The target is a CSD domain-containing protein from Candidatus Bathyarchaeota.

Target sequence: MEVRGPLKGTVKRWLTGRGYGFIEPDEGEKEVFVHHSEIGGLYELKEGQRVEFEVQSTYRGPRAVNVKLEE

Starting nanobody, numbered sequentially along the chain: QVQLQESGGGLVQAGGSLRLSCAASGNTSSILETGWYRQAPGKERELVASITFDGITAYADSVKGRFTISRDNAKNTVYLQMNSLKPEDTAVYYCAAVTFFSGSISLYGPEFYKYWGQGTQVTVSS

Structure prediction before any mutation:
């Protein structure tokens, strides 16, 4: 699987009851799906948080992986 | 590139049951979430139930305990089992989906879902 990054972006939304959200990358036009399994030691993300991440192409589509707070 | 087709609607007496089916075709592996919405005459569409690609379900309070959403991945079909039906459940029921490839997504209400079926009528008589 191809992985692009690291990239930086801002959490656009986190859907706590569903366990996923979307990151708006600083570069590019499309929001990237992020699953709670990819946020490491974070419990959840919040709208507006700055993150560093990679984009993995999967059979389902692109997703953010290795997500870390930028601060 | 996802097409959705609902089936299973009809006329049923109060207290009865129906099972709706939402068959998906096209790039079905890319579906992130499938939901059932309903719209009664003169009202806005409202979410009834949803299921995520990894199996997390959610229900409207008005249907909890009566309706069950489920998925058969081998058939690419999402079901809505509707039990203990009431006249208030009368509406057109729509299947809707969002994919991992959606670029600009409204994260609220029915605009979250990019793909919709044509709808199936459910009528519950007293």
């Amino acid at each position: 699987m191809e992985v692009r990054g690291p990239l930086k972006g801002t959490v656009k939304r986190w859907l706590t009851g569903r366990g996923y959200g979307f990151i708006e990358p600083d570069e590019g036009e499309k929001e990237v799906f992020v699953h709670h399994s990819e946020i490491g030691g974070l419990y959840e993300l919040k709208e507006g948080q700055r993150v560093e991440f990679e984009v993995q192409s999967t059979y389902r589509g692109p997703r953010a992986v290795n997500v870390k707070l930028e601060e | 590139q996802v097409q959705l087709q609902e089936s299973g609607g009809g006329l049923v007496q109060a207290g009865g049951s129906l099972r709706l089916s939402c068959a998906a075709s096209g790039n079905t592996s890319s579906i992130l979430e499938t939901g059932w919405y309903r719209q009664a005459p003169g009202k806005e569409r409202e979410l009834v139930a949803s299921i995520t690609f990894d199996g997390i379900t959610a229900y409207a309070d008005s249907v909890k305990g009566r309706f069950t959403i489920s998925r058969d991945n081998a058939k690419n079909t999402v079901y809505l089992q509707m039990n203990s039906l009431k006249p208030e459940d009368t509406a057109v029921y729509y299947c809707a989906a969002v994919t991992f490839f959606s670029g600009s997504i409204s994260l609220y209400g029915p605009e979250f879902y990019k793909y919709w079926g044509q709808g199936t009528q459910v009528t519950v008589s007293s």

All the structures and binding effects described here were predicted by computation, and none was measured.

## Mutant 1: positions 100 and 101

The first mutant made two replacements in the nanobody's CDR3 loop, F to Y at position 100 and F to L at position 101. The starting design served as the template, the best design so far. It had no reliable placement on the target, so neither phenylalanine had known partners.

Predicted binding was weaker, and the template stayed. The mutant could not be placed reliably either, leaving no contacts to explain the drop.

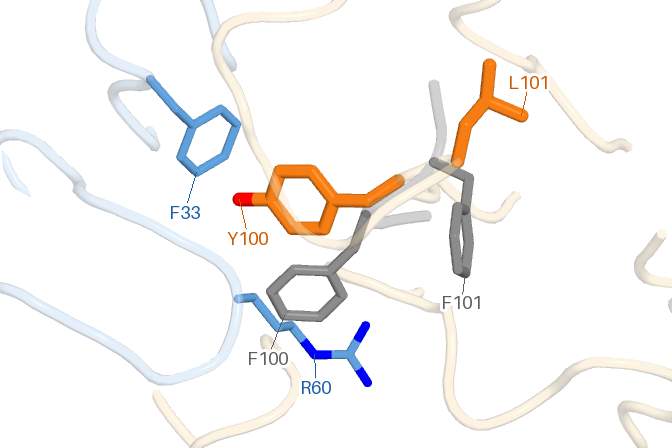
F to Y at position 100 and F to L at position 101 near target F33 and R60, with the old binder laid onto the new pose, old side chains in gray, new ones in orange and target residues in blue. In every panel, a dashed line is a polar contact in that particular model; the text follows the consensus of the predictions, so the two can differ.

## Mutant 2: positions 53 and 100

Next came F to Y at position 53, in CDR2, and F to L at position 100. What the old rings touched was still unknown.

The pair weakened predicted binding and was dropped. One replacement added a hydroxyl and the other removed an aromatic ring, but with the binding geometry still uncertain, neither could be tied to the result.

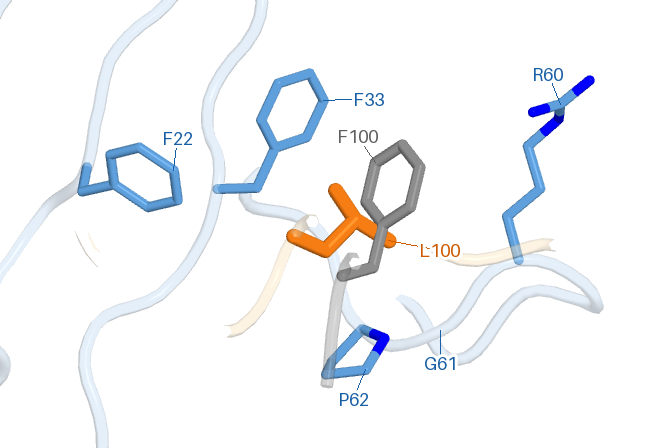
F to L at position 100, with target F22, F33, R60, G61 and P62.

## Mutant 3: positions 58 and 108

This mutant combined A to V at position 58, in CDR2, with Y to T at position 108, in CDR3. Neither original residue had contacts that could be trusted.

Predicted binding was stronger, and the mutant became the template. The nanobody now had a credible position on the target, with V58 grazing the target's loop residue R18 and T108 making no consistent contact. A larger hydrophobic group at 58 may have helped, as may shedding a bulky ring at 108, but the two were never tested apart.

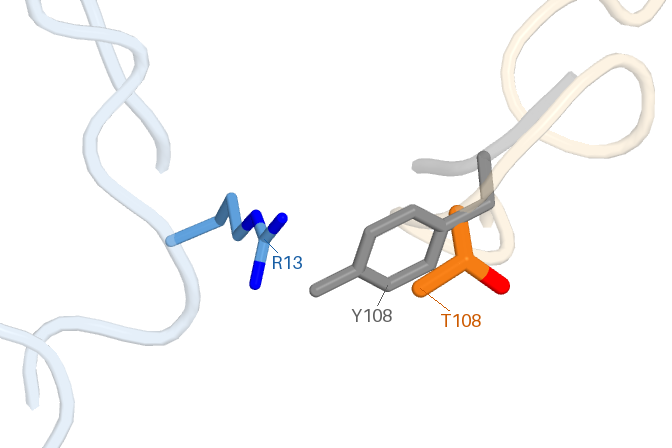
Y to T at position 108, with target R13.

## Mutant 4: position 50

The single replacement here was S to A at position 50, in CDR2. The serine had formed a hydrogen bond with target R18.

Alanine gave stronger predicted binding and was kept. It only brushed R18, and elsewhere the nanobody's L107 stopped packing against target R13. These losses do not explain a gain, although they suggest that the serine's hydrogen bond was dispensable. A polar group must give up water to bind, so its hydrogen bonds do not always bring a net benefit.

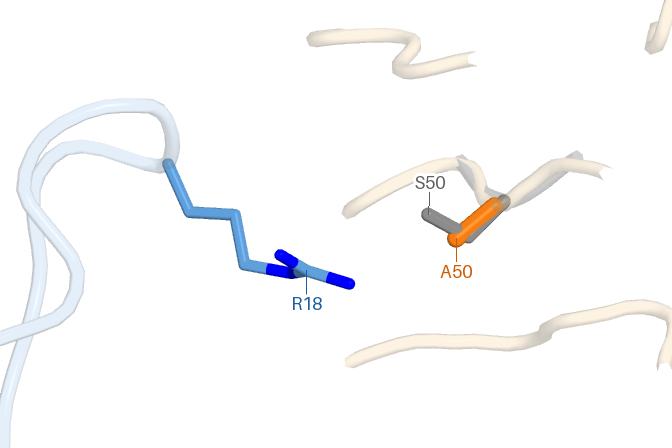
S to A at position 50, with target R18.

## Mutant 5: position 56

Also in CDR2, I to S at position 56 replaced a side chain that had rested against target R18.

Predicted binding weakened, so isoleucine stayed. The mutant no longer had a dependable placement. Arginine carries a stretch of hydrocarbon beneath its charged tip, and isoleucine probably covered that stretch in a way that a small, polar serine could not.

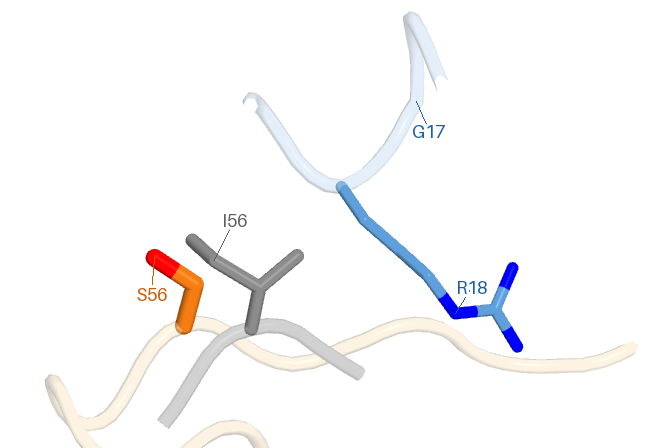
I to S at position 56, with target G17 and R18.

## Mutant 6: positions 53 and 107

This mutant paired F to T at position 53 with L to D at position 107, in CDR3. The nanobody's F53 had packed against target F33 and H35, both on strands, and the loop residue R60. L107 had used its backbone to hydrogen bond with target R13.

Predicted binding was far weaker, and the template was unchanged. The model could not settle on a bound arrangement. Losing a ring that lay against other rings is a plausible cause, but the new charge at 107 may also have contributed.

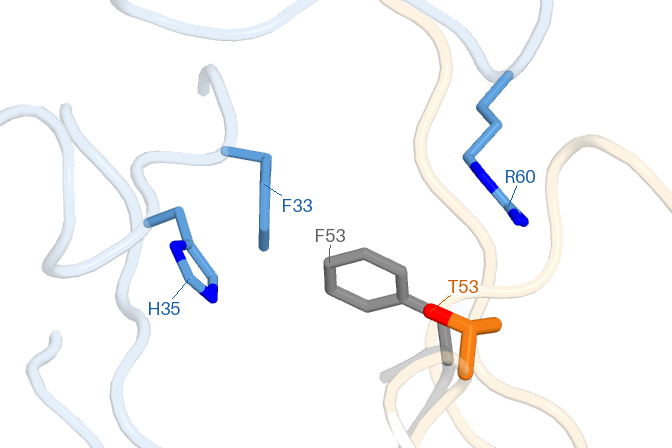
F to T at position 53, with the mutant laid onto the earlier design's pose beside target F33, H35 and R60.

## Mutant 7: position 29

In CDR1, the replacement was S to N at position 29. The serine had sat against target Y59, with its backbone hydrogen bonded to target R60.

Predicted binding was essentially unchanged, and the template kept its serine. Asparagine still lay against Y59, but the backbone bond was gone. That bond apparently mattered little, or the larger side chain made up for it.

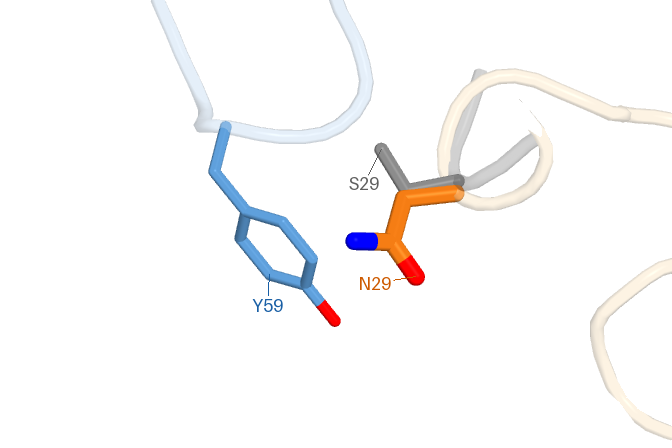
S to N at position 29, with target Y59.

## Mutant 8: positions 29 and 101

Here S to R at position 29 came with F to L at position 101. Besides the serine's contacts with target Y59 and R60, this put in play the packing of F101 along target R60, G61 and P62.

The result was weaker predicted binding, and neither replacement was retained. R29 preserved the serine's contacts, whereas L101 only skimmed G61 and P62. The missing ring is the likelier cause, since a broad, flat side chain can cover more of a loop than leucine can. Still, a cost from placing arginine near the positive R60 could not be excluded.

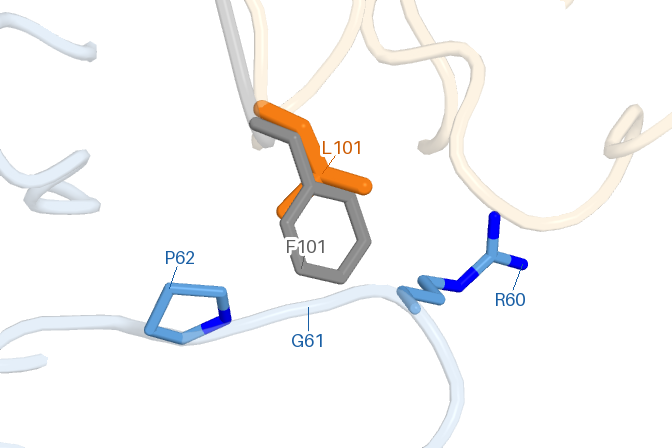
F to L at position 101, with target R60, G61 and P62.

## Mutant 9: position 105

I to A at position 105 shortened a CDR3 side chain that had packed against target F22 and E31. The residue's backbone had also hydrogen bonded to E31.

Predicted binding grew stronger, making this the new template. A105 kept the backbone bond and the contact with F22, and it now packed against the target's strand residues K12 and R13 in place of E31. The nanobody's L32 lost its packing with F22. The smaller side chain probably let this part of CDR3 settle closer to the strands.

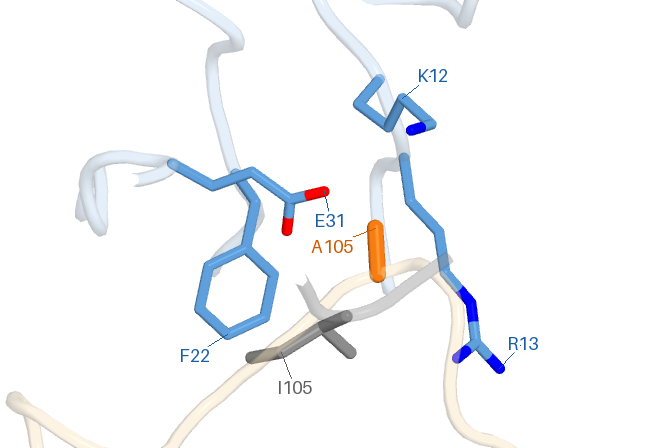
I to A at position 105, with target K12, R13, F22 and E31.

## Mutant 10: positions 103 and 112

Two CDR3 replacements came together, G to A at position 103 and F to Y at position 112. The glycine had made only glancing contact with target F22, while the phenylalanine had packed against target Y20 and F22.

Together they strengthened predicted binding, and both were carried forward. A103 now packed against F22, while Y112 lay against target L15 and Y20 and hydrogen bonded to Y20. Elsewhere, the nanobody's S106 gained a hydrogen bond to target K12, and its F101 packed against target R60 rather than P62. The added methyl may have filled a gap and the hydroxyl may have anchored the ring, but their shares of the gain are unknown.

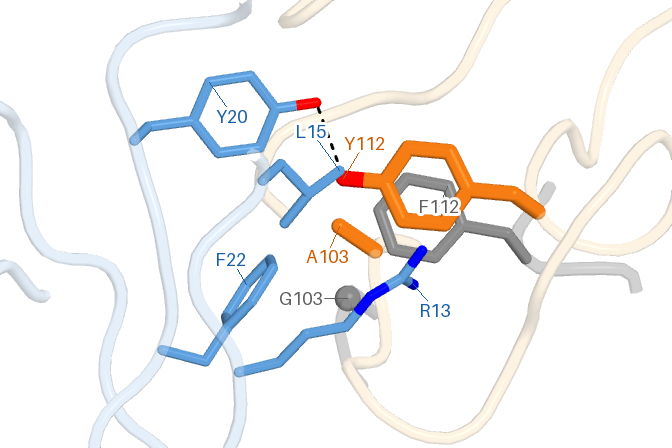
F to Y at position 112 and G to A at position 103, with target R13, L15, Y20 and F22.

## Mutant 11: position 102

S to T at position 102 changed a CDR3 residue that had no lasting contact with the target.

Predicted binding was stronger with threonine, which joined the template. It did not engage the target either, so contacts offer no explanation. Its branched side chain might have restricted the loop to a useful shape, though that is speculation.

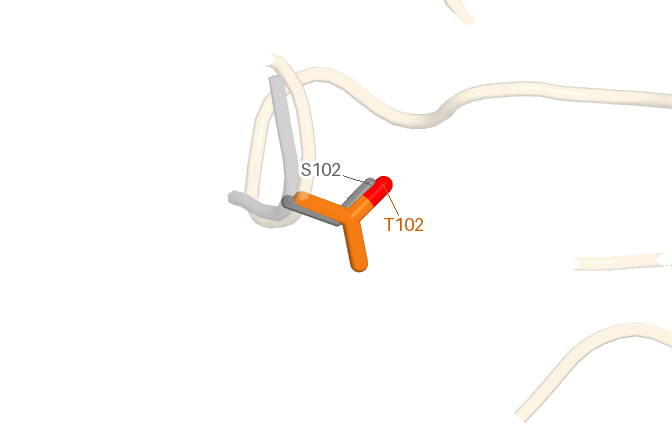
S to T at position 102, with no target residue close enough to be drawn.

## Mutant 12: positions 53 and 112

The replacements were F to H at position 53 and Y to E at position 112. F53 had rested on target F33 and H35, and Y112 had packed against target L15 and Y20 while hydrogen bonding to the latter.

This mutant had far weaker predicted binding and was set aside. No trustworthy complex emerged. Both replacements put more polar groups where large rings had met the target, and this mutant alone could not separate their effects.

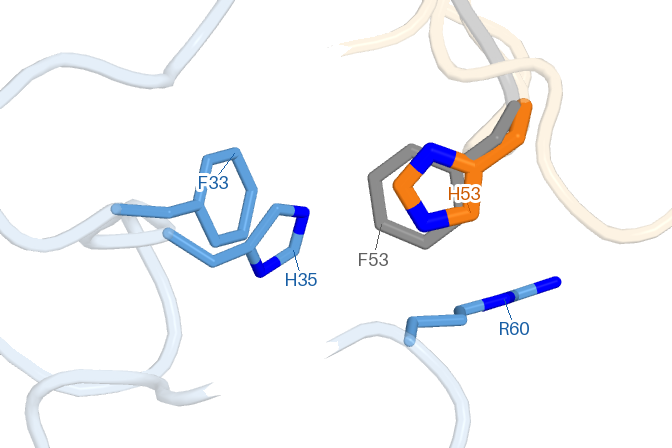
F to H at position 53, with the mutant laid onto the earlier design's pose beside target F33, H35 and R60.

## Mutant 13: positions 56 and 107

This time I to V at position 56 accompanied L to P at position 107. The isoleucine had leaned on target R18, and the leucine's backbone had hydrogen bonded to target R13.

Predicted binding came out weaker, leaving the template as it was. V56 still packed against R18, but P107 lost the hydrogen bond and only grazed R13. Other nanobody residues adjusted: F101 picked up target G61, T108 met R13, and Y112 traded L15 for F22. Proline has no backbone NH and restricts loop shape, which makes it the likelier cause, although valine was not tested alone.

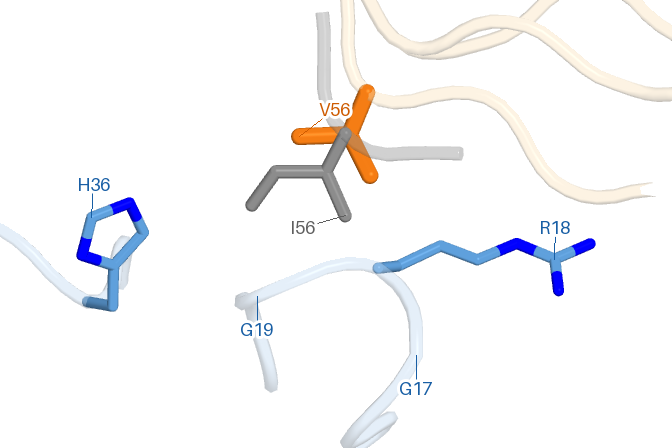
I to V at position 56, with target G17, R18, G19 and H36.

## Mutant 14: positions 112 and 113

Neighboring CDR3 residues changed together, Y to W at position 112 and Y to T at position 113. Y112 had engaged target L15 and Y20, and Y113 had hydrogen bonded to target R18.

Predicted binding became far weaker, and both tyrosines stayed. The mutant's position on the target was uncertain. Tryptophan may have been too bulky for the site, threonine may have been too short to reach R18, or both.

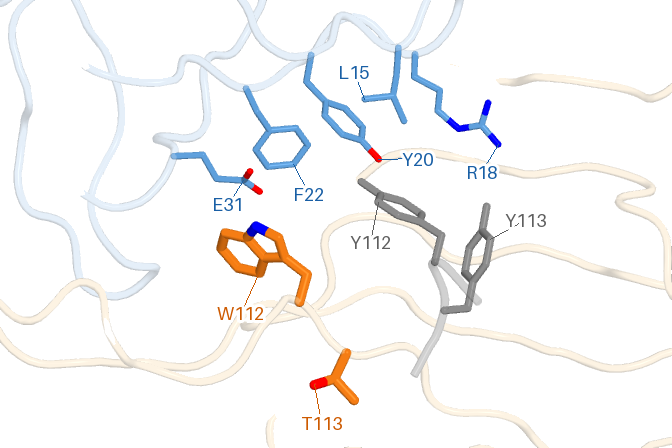
Y to W at position 112 and Y to T at position 113, with the mutant laid onto the earlier design's pose beside target L15, R18, Y20, F22 and E31.

## Mutant 15: position 112

Y to E at position 112 was now made alone, replacing the tyrosine that packed against target L15 and Y20 and hydrogen bonded to Y20.

Predicted binding was far weaker, so the template held. E112 found no stable partner, and the nanobody shifted. Its L32 gained target F22 and its F101 gained G61 and P62, but D54, V58 and A103 lost their packing with target H35, R18 and F22, respectively. A charged side chain seems a poor substitute for a ring on this largely hydrophobic patch. This replacement could account for the drop in mutant 12, leaving the effect of histidine at 53 unresolved.

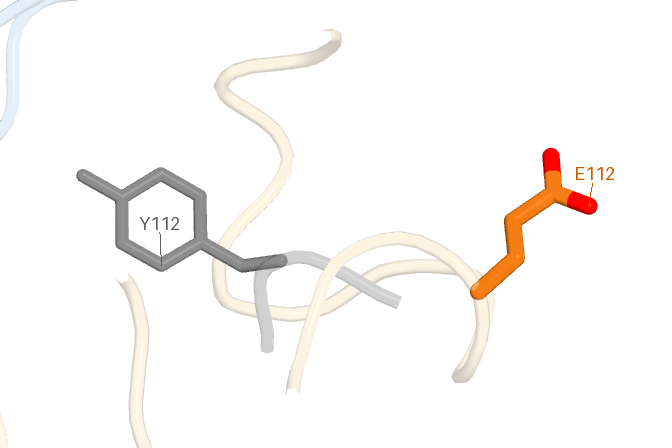
Y to E at position 112, with the old binder laid onto the new pose and no target residue close enough to be drawn.

## Mutant 16: positions 52 and 112

This mutant joined T to S at position 52, in CDR2, with Y to A at position 112. T52 had packed against target R18 and Y20, and Y112 against target L15 and Y20, with its hydrogen bond to Y20.

The combination left predicted binding far weaker and was discarded. S52 just reached R18, A112 made no sustained contact, and the nanobody's Y113 lost its hydrogen bond to R18. Both replacements removed packing from target Y20, which probably loosened the interface, though the loss cannot be assigned to either one.

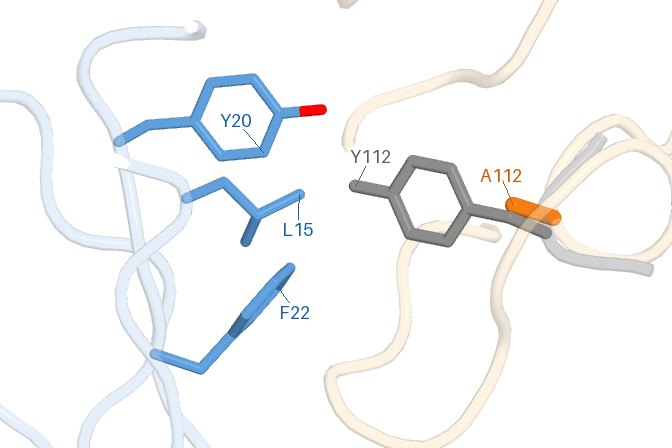
Y to A at position 112, with target L15, Y20 and F22.

## The best design

Mutant 11 was the best overall, with far stronger predicted binding than the start and a confidently modelled interface. It carried A50, V58, T102, A103, A105, T108 and Y112.

Final sequence: QVQLQESGGGLVQAGGSLRLSCAASGNTSSILETGWYRQAPGKERELVAAITFDGITVYADSVKGRFTISRDNAKNTVYLQMNSLKPEDTAVYYCAAVTFFTASASLTGPEYYKYWGQGTQVTVSS

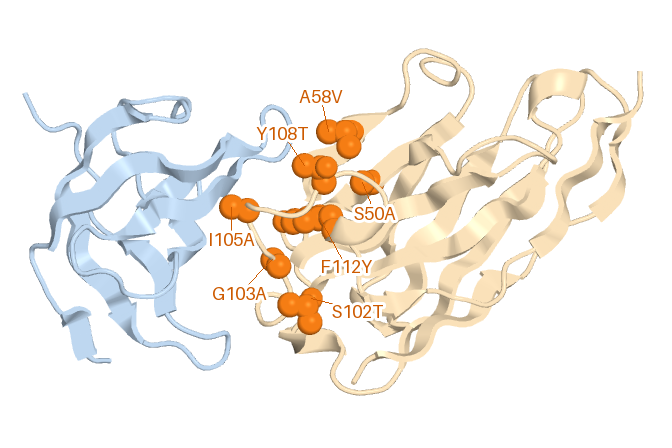
The whole final complex, with the target in pale blue, the nanobody in pale orange and side chains that differ from the start as orange spheres.

## What this target wants

The predictions favor covering the target's exposed aromatic strand residues. The nanobody's Y112 packed against target L15 and Y20 and hydrogen bonded to Y20, and every mutant that replaced this tyrosine had far weaker predicted binding, though only glutamate was tested alone. Phenylalanines suited the neighboring surface, with F53 on target F33 and H35, F100 on F33 and R60, and F101 on R60. The evidence for those rings came from paired replacements. The nanobody's L32 on target Y20 and F33, and its D54 hydrogen bonded to H35, also contributed contacts but were never varied.

Around target R18, the models favor nonpolar packing from the nanobody's T52, I56 and V58, together with a salt bridge from E33 and a hydrogen bond from Y113. Alanine was preferred to serine at nearby position 50. Near target F22, they favor small side chains, with alanine at 105 and probably at 103, while the backbone at 105 and 107 bonds to target E31 and R13.

The predictions argue against serine at 56, glutamate at 112 and, less certainly, proline at 107 or leucine at 101. They also suggest looking beyond direct contacts, since threonine at 102 strengthened predicted binding without any consistent contact with the target.